# Side-chain swaps in a nanobody against a bacterial SCP2 domain

The target is a bacterial SCP2 domain-containing protein, of which the sequence studied may be a single domain. The binding site lies on its helices and combines nonpolar side chains with positively charged ones. The binder is a nanobody (VHH) of 116 residues. All structures and effects described here come from computational prediction, not measurement, and real binding may differ.

Target sequence: MALSFPSLEWVEEFKRQINSSEGYKKAGATWTAGPVALIISAKPEIGLNEDWGIWLDLHQGICRDAKRVSFEEAQKAPFCITGGYARWKQVIKKELGPVKGMMQGKLRLKGDLPTIVRYIKASQELVECTTRIETKFLDE

Starting nanobody: EVQLQASGGGLVQAGGSLRLSCAASRSLDSFIWLGWYRQAPGKQRELVASILEGIITNYPDSVKGRFAISRDNAENTVYLQMNSLKPEDTAVYYCNTIDYDGRQFWGQGTQVTVSS

Here is the predicted structure of the unmutated complex.
């Protein structure tokens, strides 16, 4: 059964995929820089009536928790990445690399970009994890 | 191991220009990130210019329009052209690279001093 992006079910499956990924476990093994928050900006015309935040408690190759958070809560993470629905859809479809998106202004990063770049393989593995989720997009 | 050798620093009058060079011990195409940082006394090290994937450049507002990062793949060298220099630009400048495995490398610092 396809899971809507975003949804609580999608976030729980994302956590499951991260924690079953040998690629992420290896690439993220040294990550101790704290949680990463992802914000999907509101787009009422497709039914996304408020900003939708995803909190990923990443630590040493493991996602210890994944949950929905408000925009305000997401801003407390040491790394917070914000983008429109279409941009996140591009990331999930592997049409936009998240680091490239941050450099081009297509995604907005609150946090230390060079630290994210040092973990480029981990970011690529997280994207791979999203491709393993059977996803239904709100605008299709 | 990657060796990075930065040079070109010195003393310059306000309004002047300098070009810093950073020679790398392997092909620049092996790096996803090429960067220049600076650190003034008592301040944190700050990014002043970067190239991602050999193409995408970025600058903080404090230097945008005055500094330009570039590279010469044949010489494995990264440059920082610094124009319209201000006393506030006085710092030790460091070059930095990150490869596609996420390994980070730093050059020795080169001192830039801008006199008023």
């Amino acid at each position: 059964m396809a899971l809507s992006f975003p949804s609580l079910e999608w976030v729980e499956e994302f956590k499951r995929q991260i924690n079953s990924s040998e690629g992420y476990k290896k690439a993220g093994a040294t990550w101790t820089a704290g949680p990463v928050a992802l914000i999907i900006s509101a787009k009422p015309e497709i039914g996304l009536n408020e900003d939708w935040g995803i909190w990923l408690d990443l630590h040493q190759g493991i996602c210890r928790d994944a949950k929905r958070v408000s925009f305000e809560e997401a801003q407390k993470a040491p790394f917070c990445i914000t983008g429109g629905y279409a941009r996140w859809k591009q990331v999930i479809k592997k049409e936009l690399g998240p680091v490239k998106g941050m450099m081009q202004g297509k995604l907005r990063l609150k946090g230390d970009l060079p630290t994210i770049v040092r973990y480029i393989k981990a970011s690529q593995e997280l994207v791979e994890c999203t491709t393993r989720i059977e996803t239904k997009f709100l605008d299709e | 191991e990657v060796q990075l050798q930065a040079s070109g620093g010195g003393l310059v009058q306000a309004g002047g220009s300098l070009r810093l060079s950073c020679a790398a011990s392997r092909s620049l195409d092996s790096f996803i990130w090429l960067g220049w940082y600076r650190q003034a006394p008592g301040k944190q090290r700050e990014l002043v210019a970067s190239i991602l994937e050999g193409i995408i450049t970025n600058y903080p507002d404090s230097v945008k329009g005055r500094f330009a990062i570039s590279r010469d793949n044949a010489e494995n060298t990264v440059y920082l052209q610094m124009n319209s220099l201000k006393p506030e630009d006085t710092a030790v400048y460091y070059c930095n690279t990150i490869d596609y495995d996420g390994r980070q490398f730093w050059g020795q610092g080169t001192q830039v001093t801008v006199s008023s």

Numbering runs sequentially along each chain and follows no antibody scheme. At the start, the nanobody's CDR1 places I32 against target I120, and W33 against target L113, P114 and V117. From CDR2, L52 meets target V99 and M103, I56 meets target K100 and M103, and E53 forms a salt bridge with that same lysine. From CDR3, I98 rests on target V117 and R118, Q104 lies along the arginine, and D101 pairs with target K121.

Each mutant carries swaps in the nanobody and is compared with the baseline, the best design up to that point.

## D101G

The CDR3 swap D101G leaves predicted affinity about the same, and the baseline stands. Aspartate forms a salt bridge with target K121, whereas glycine makes no consistent contact. The bridge seems to add little, perhaps because water competes for both charges.

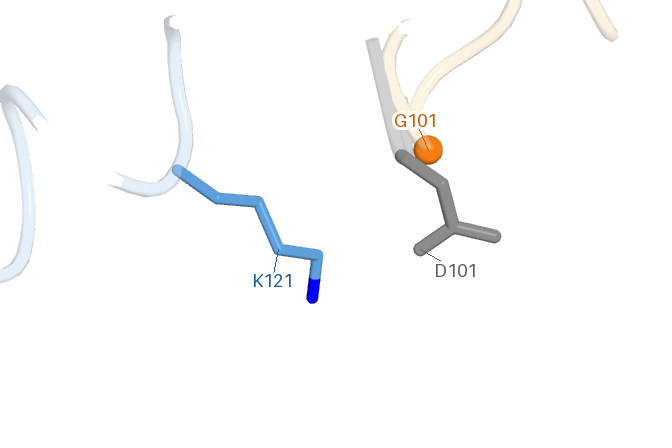
D101G beside target K121, with the old side chain in gray, the new in orange and target residues in blue. Throughout, dashed lines are the polar contacts of just the one model drawn; the text goes by what most predictions agree on, which may be fewer bonds.

## I32L and L52F

With I32L in CDR1 and L52F in CDR2, predicted affinity increases, and this mutant becomes the baseline. L32 keeps the contact with target I120 and also reaches V117. F52 retains target V99 and M103 while extending to K100 and V117. Fuller coverage of nonpolar surface is a likely reason, though the gain cannot be divided between the swaps.

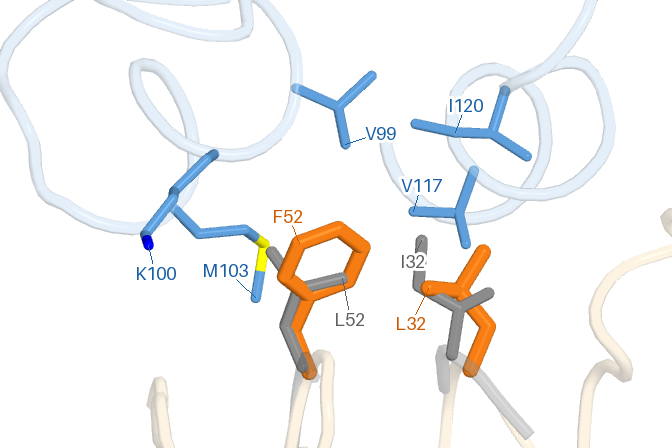
I32L and L52F with target V99, K100, M103, V117 and I120.

## E53M and I98H

Combining E53M in CDR2 with I98H in CDR3 brings a large predicted loss, so neither is kept. In the baseline, E53 only grazes target K100, while I98 lies against target V117 and R118. The mutant has no reliable modelled pose. A polar histidine ring may suit the valine poorly, but the methionine could also be responsible.

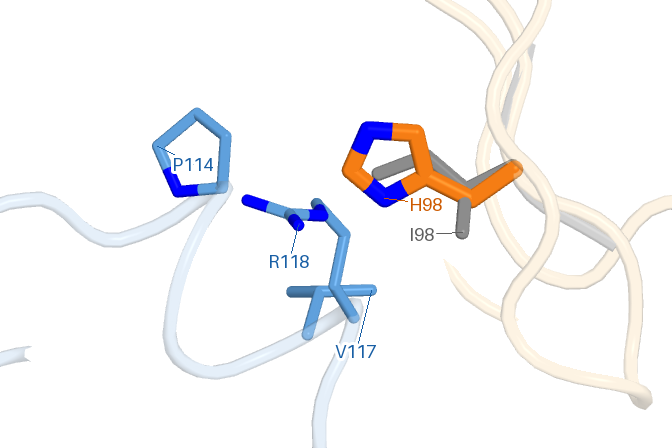
I98H near target P114, V117 and R118, with the mutant laid onto the baseline's pose.

## L32F

The L32F mutant is predicted to bind much worse and is set aside. Leucine in this CDR1 position nestles against target V117 and I120; with phenylalanine, the nanobody cannot be placed with confidence. Both residues are hydrophobic, so the ring's bulk or rigid shape is the probable obstacle.

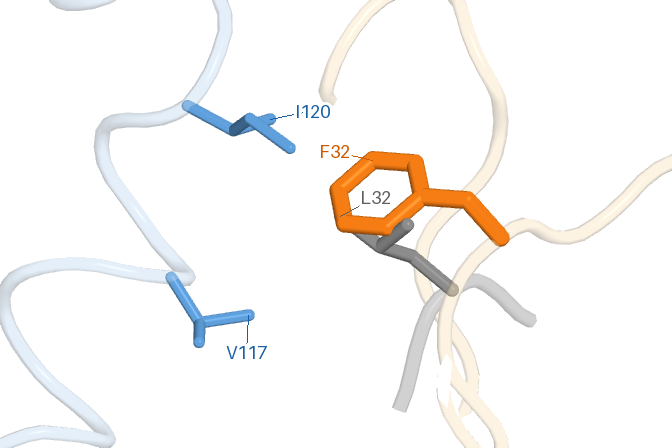
L32F with target V117 and I120.

## S50R and I98V

S50R in CDR2 together with I98V in CDR3 is computed to be strongly unfavorable, and the baseline is retained. S50 has no persistent target contact, I98 meets target V117 and R118, and the mutant yields no dependable pose. A long, positive arginine could crowd the interface or be repelled by the basic site, although this pair does not isolate it.

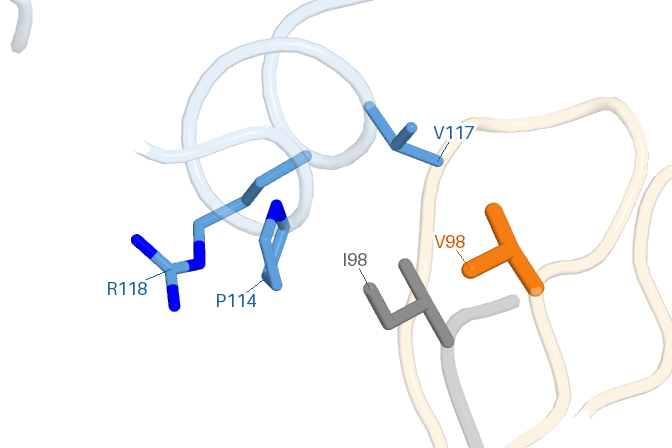
I98V with target P114, V117 and R118.

## Y100E

Y100E in CDR3 makes no appreciable difference to predicted affinity and is not adopted. Glutamate, like tyrosine, merely brushes target I120 and K121, gaining no salt bridge. Elsewhere, nanobody F52 picks up target I120 and L32 loses target V117. The swapped position appears too peripheral for its chemistry to matter much.

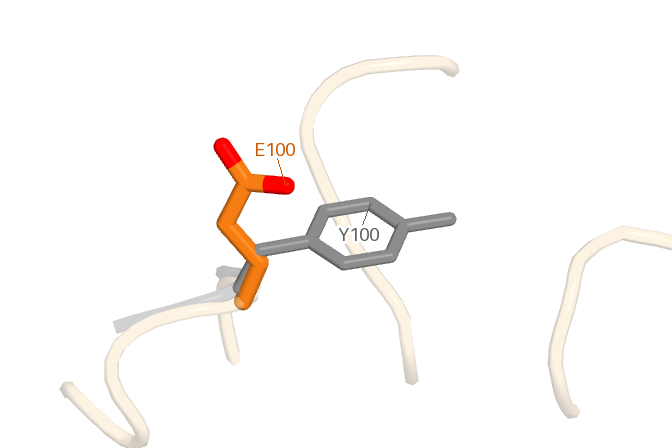
Y100E, with no target residue close enough to be drawn.

## N58K and Q104E

N58K in CDR2 and Q104E in CDR3 give a predicted gain, and both pass into the new baseline. Where asparagine scarcely reaches target M103, lysine lies against it, presumably through its hydrocarbon stem. E104 preserves glutamine's packing on target R118 and adds a salt bridge to it. Either change could help, and the gain comes despite nanobody F52 losing target V117.

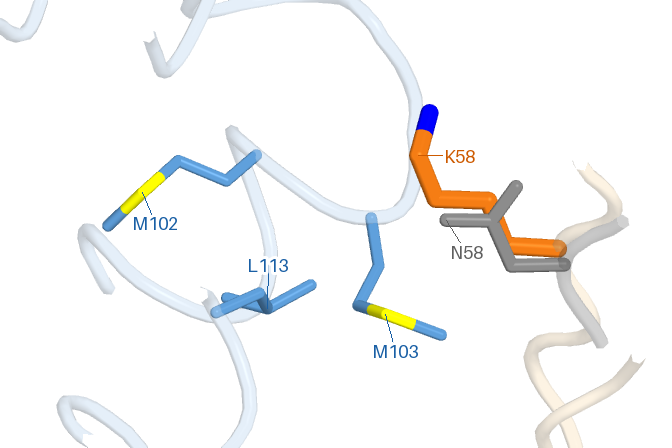
N58K with target M102, M103 and L113.

## L32Q

Predicted affinity decreases sharply with L32Q, so leucine stays in CDR1. Glutamine still meets target I120 but gives up V117, and new contacts from nanobody F52 to both residues do not compensate. An amide is probably costly against this nonpolar patch. Taken with L32F, the result suggests a need for a medium-sized aliphatic side chain.

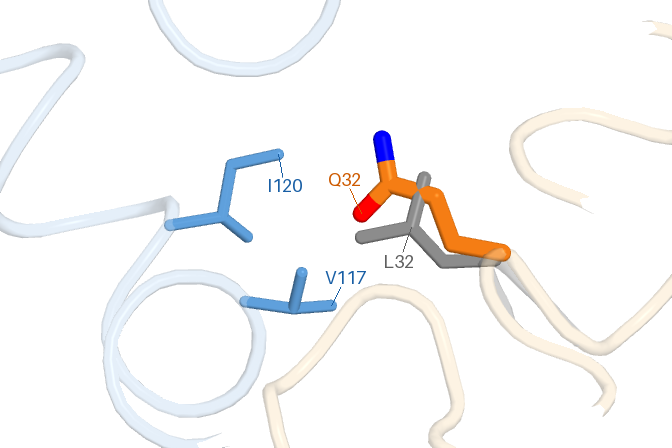
L32Q with target V117 and I120.

## W33F and E104Q

The mutant carrying W33F in CDR1 and E104Q in CDR3 is predicted to bind worse and is dropped. Tryptophan spans target M103, L113, P114 and V117, while the smaller phenylalanine reaches only P114 and V117. Nanobody Q104 still lies along target R118, but without the salt bridge. Both losses could contribute, and they are not offset when nanobody L47 and I98 gain target P114 and F52 gains target I120.

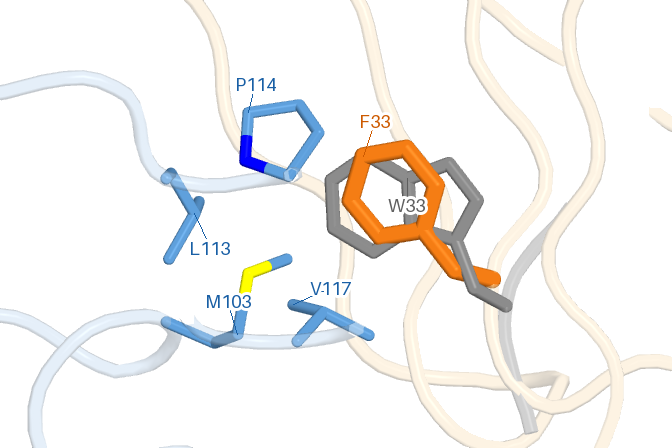
W33F with target M103, L113, P114 and V117.

## I98V

On its own, I98V is computed to be roughly neutral, leaving the baseline in place. The shorter CDR3 side chain still meets target V117 and R118, although nanobody L32 slips off V117. This tolerance points to S50R as the likelier cause of the earlier paired loss, with the caveat that the baseline has since changed.

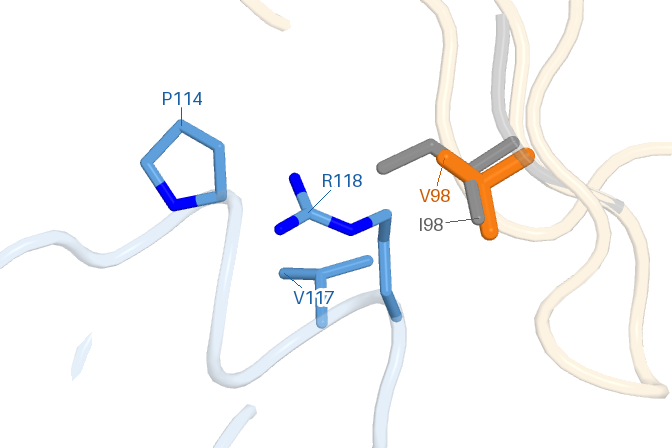
I98V beside target P114, V117 and R118.

## F52I and G102L

A large predicted loss follows F52I in CDR2 with G102L in CDR3, and both are discarded. In the baseline, F52 covers target V99, K100 and M103, and G102 sits just within reach of target R118. No trustworthy pose emerges for the mutant. Removing the ring may leave a gap, and replacing glycine may strain the loop, but these effects cannot be separated.

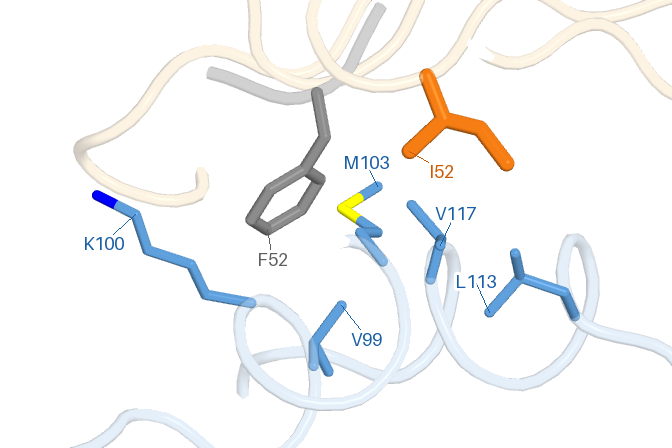
F52I with target V99, K100, M103, L113 and V117.

## I56F and Y100I

Predicted affinity holds about level with I56F in CDR2 and Y100I in CDR3, so the baseline is unchanged. F56 meets target K100, M103 and Q104 just as isoleucine does, and nanobody I100 remains at the fringe of target I120 and K121. L32 in the nanobody loses target V117. Extra hydrophobic bulk at position 56 seems to be accommodated without evident benefit.

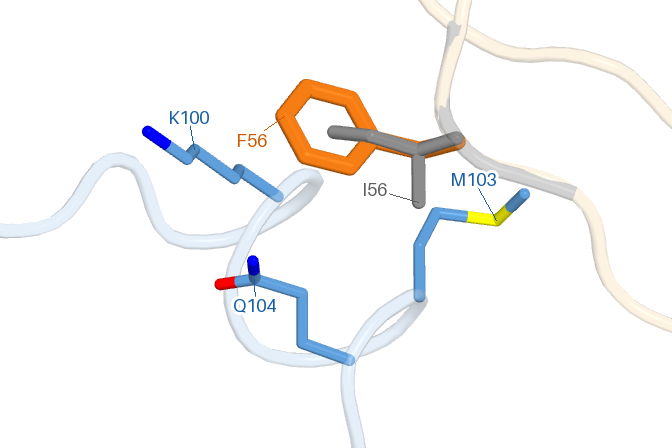
I56F with target K100, M103 and Q104.

## I56R

I56R in CDR2 is computed to be highly unfavorable and is not carried forward. Arginine keeps isoleucine's contacts with target K100 and Q104, but loses M103 and brings a positive charge close to the lysine. Repulsion and lost packing plausibly explain the result, even though nanobody F52 regains target V117.

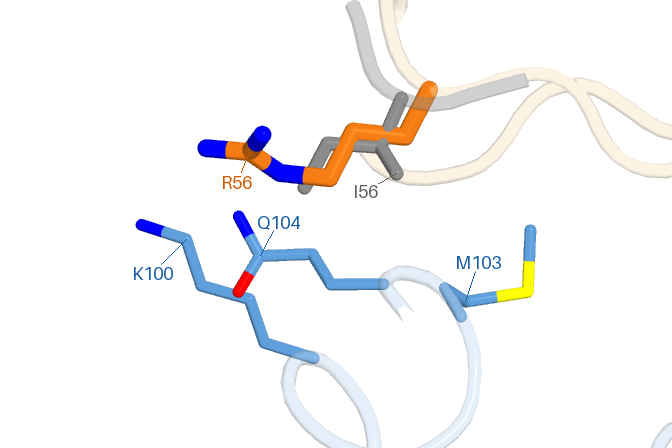
I56R with target K100, M103 and Q104.

## E53Q and D101Q

With E53Q in CDR2 and D101Q in CDR3, predicted affinity decreases, and the baseline keeps both acids. Position 53 hardly touches target K100 either way, while the salt bridge from position 101 to target K121 becomes a hydrogen bond. Since D101G was neutral, that bridge alone is an unconvincing explanation. Losing both negative charges may weaken the overall attraction to this basic site.

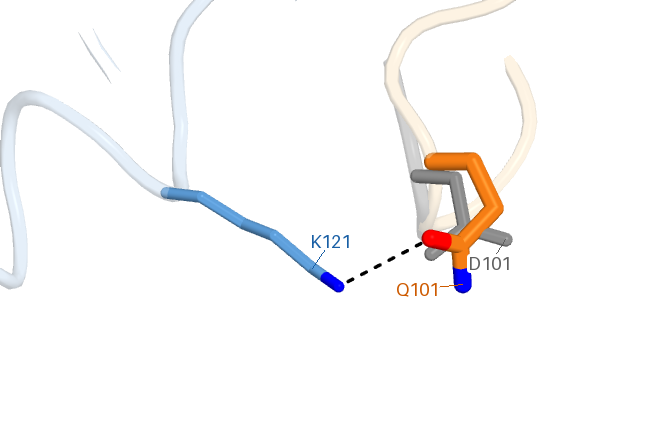
D101Q with target K121.

## I56V and I98V

Pairing I56V in CDR2 with I98V in CDR3 produces a predicted loss, and the mutant is passed over. V56 retains target M103 but falls short of K100 and Q104, while V98 keeps target V117 and R118. Nanobody E53 gains a salt bridge with target K100, and L32 loses target V117. Because I98V alone is neutral on this baseline, the reduced reach at position 56 is the probable cause.

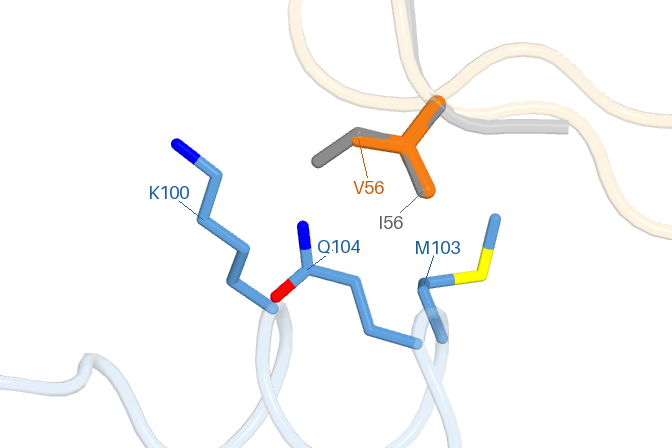
I56V with target K100, M103 and Q104.

## G102D

The G102D mutant is predicted to bind far worse, so glycine remains in CDR3. Aspartate turns a marginal contact with target R118 into packing, though without a salt bridge. Nanobody F52 also gains target V117 and I120, and K58 gains target L113. These contacts do not explain the loss; the loop may need a backbone shape that glycine adopts most easily.

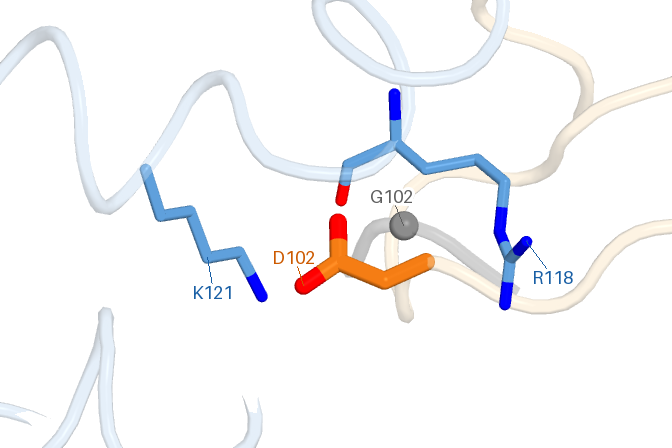
G102D with target R118 and K121.

## I56D

I56D in CDR2 yields a predicted gain and becomes the baseline. Like isoleucine, aspartate lies against target M103 and Q104, but it also accepts a hydrogen bond from that glutamine and replaces packing on target K100 with a salt bridge. The contrast with arginine suggests that charge matters here. Valine is similarly short, but has no polar group with which to engage the lysine or glutamine.

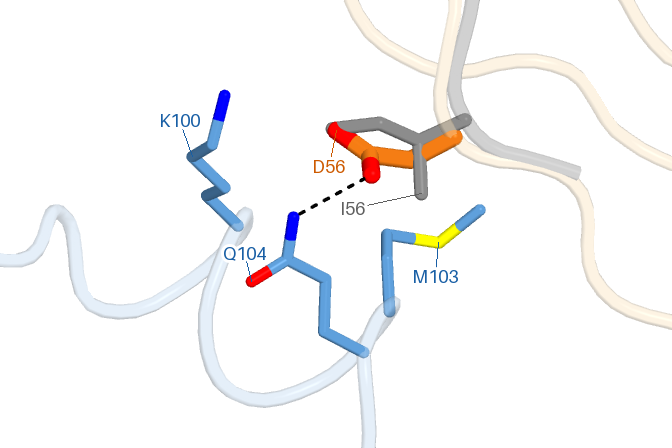
I56D with target K100, M103 and Q104.

## S50D

For S50D in CDR2, predicted affinity decreases steeply, and serine is retained. Serine only skims target M103, whereas aspartate presses against it, and nanobody W33 loses target L113. Placing a charge against methionine without a partner is probably costly, and the tryptophan may be disturbed as well. The same concern would apply to S50R.

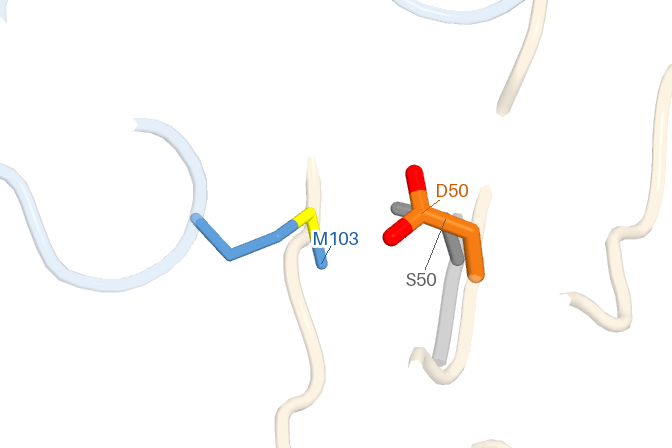
S50D with target M103.

## The final design

The best design overall carries I32L, L52F, I56D, N58K and Q104E. It is predicted to bind far better than the starting nanobody, and its interface is modelled with confidence.

Final nanobody: EVQLQASGGGLVQAGGSLRLSCAASRSLDSFLWLGWYRQAPGKQRELVASIFEGIDTKYPDSVKGRFAISRDNAENTVYLQMNSLKPEDTAVYYCNTIDYDGREFWGQGTQVTVSS

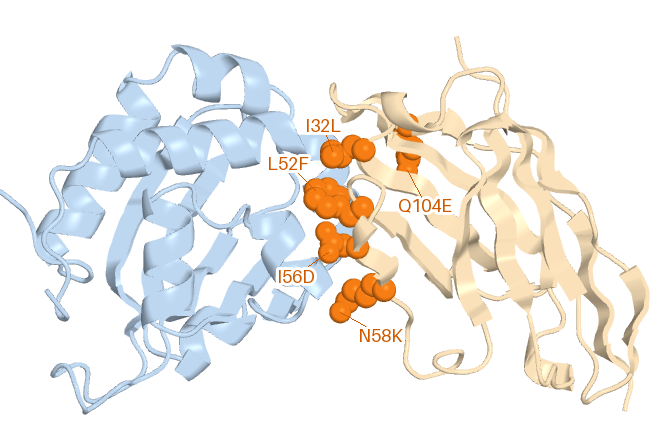
The whole final complex, with the target in pale blue, the nanobody in pale orange and side chains that differ from the start as orange spheres.

## What this target wants from a binder

The predictions favor close-fitting hydrophobic side chains over the target's nonpolar surface. Nanobody position 32 suits a medium aliphatic residue such as leucine against target V117 and I120. W33 covers target L113, P114 and V117, with framework Y37 also on the proline, while F52 spans target V99, K100, M103 and V117. Both W33 and F52 appear worth keeping, although they were altered only in paired swaps. Nanobody position 98 accepts isoleucine or valine against target V117 and R118, and K58 adds packing on target M103.

Around this core, the predictions favor acids placed where they can pair with the target's basic residues. The clearest case is nanobody D56, which engages target K100 and Q104. Nanobody E104 against target R118 has support from paired swaps in both directions. The bridge from D101 to target K121 seems dispensable alone, and nanobody position 100 appears permissive.

The changes to avoid in the nanobody, by these predictions, are an aromatic or polar residue at 32, a positive charge or a short nonpolar side chain at 56, and neutralizing E53 and D101 together. Serine is best left at 50 and glycine at 102: aspartate at either brings a large predicted loss, so even this basic site rewards negative charge only in particular places.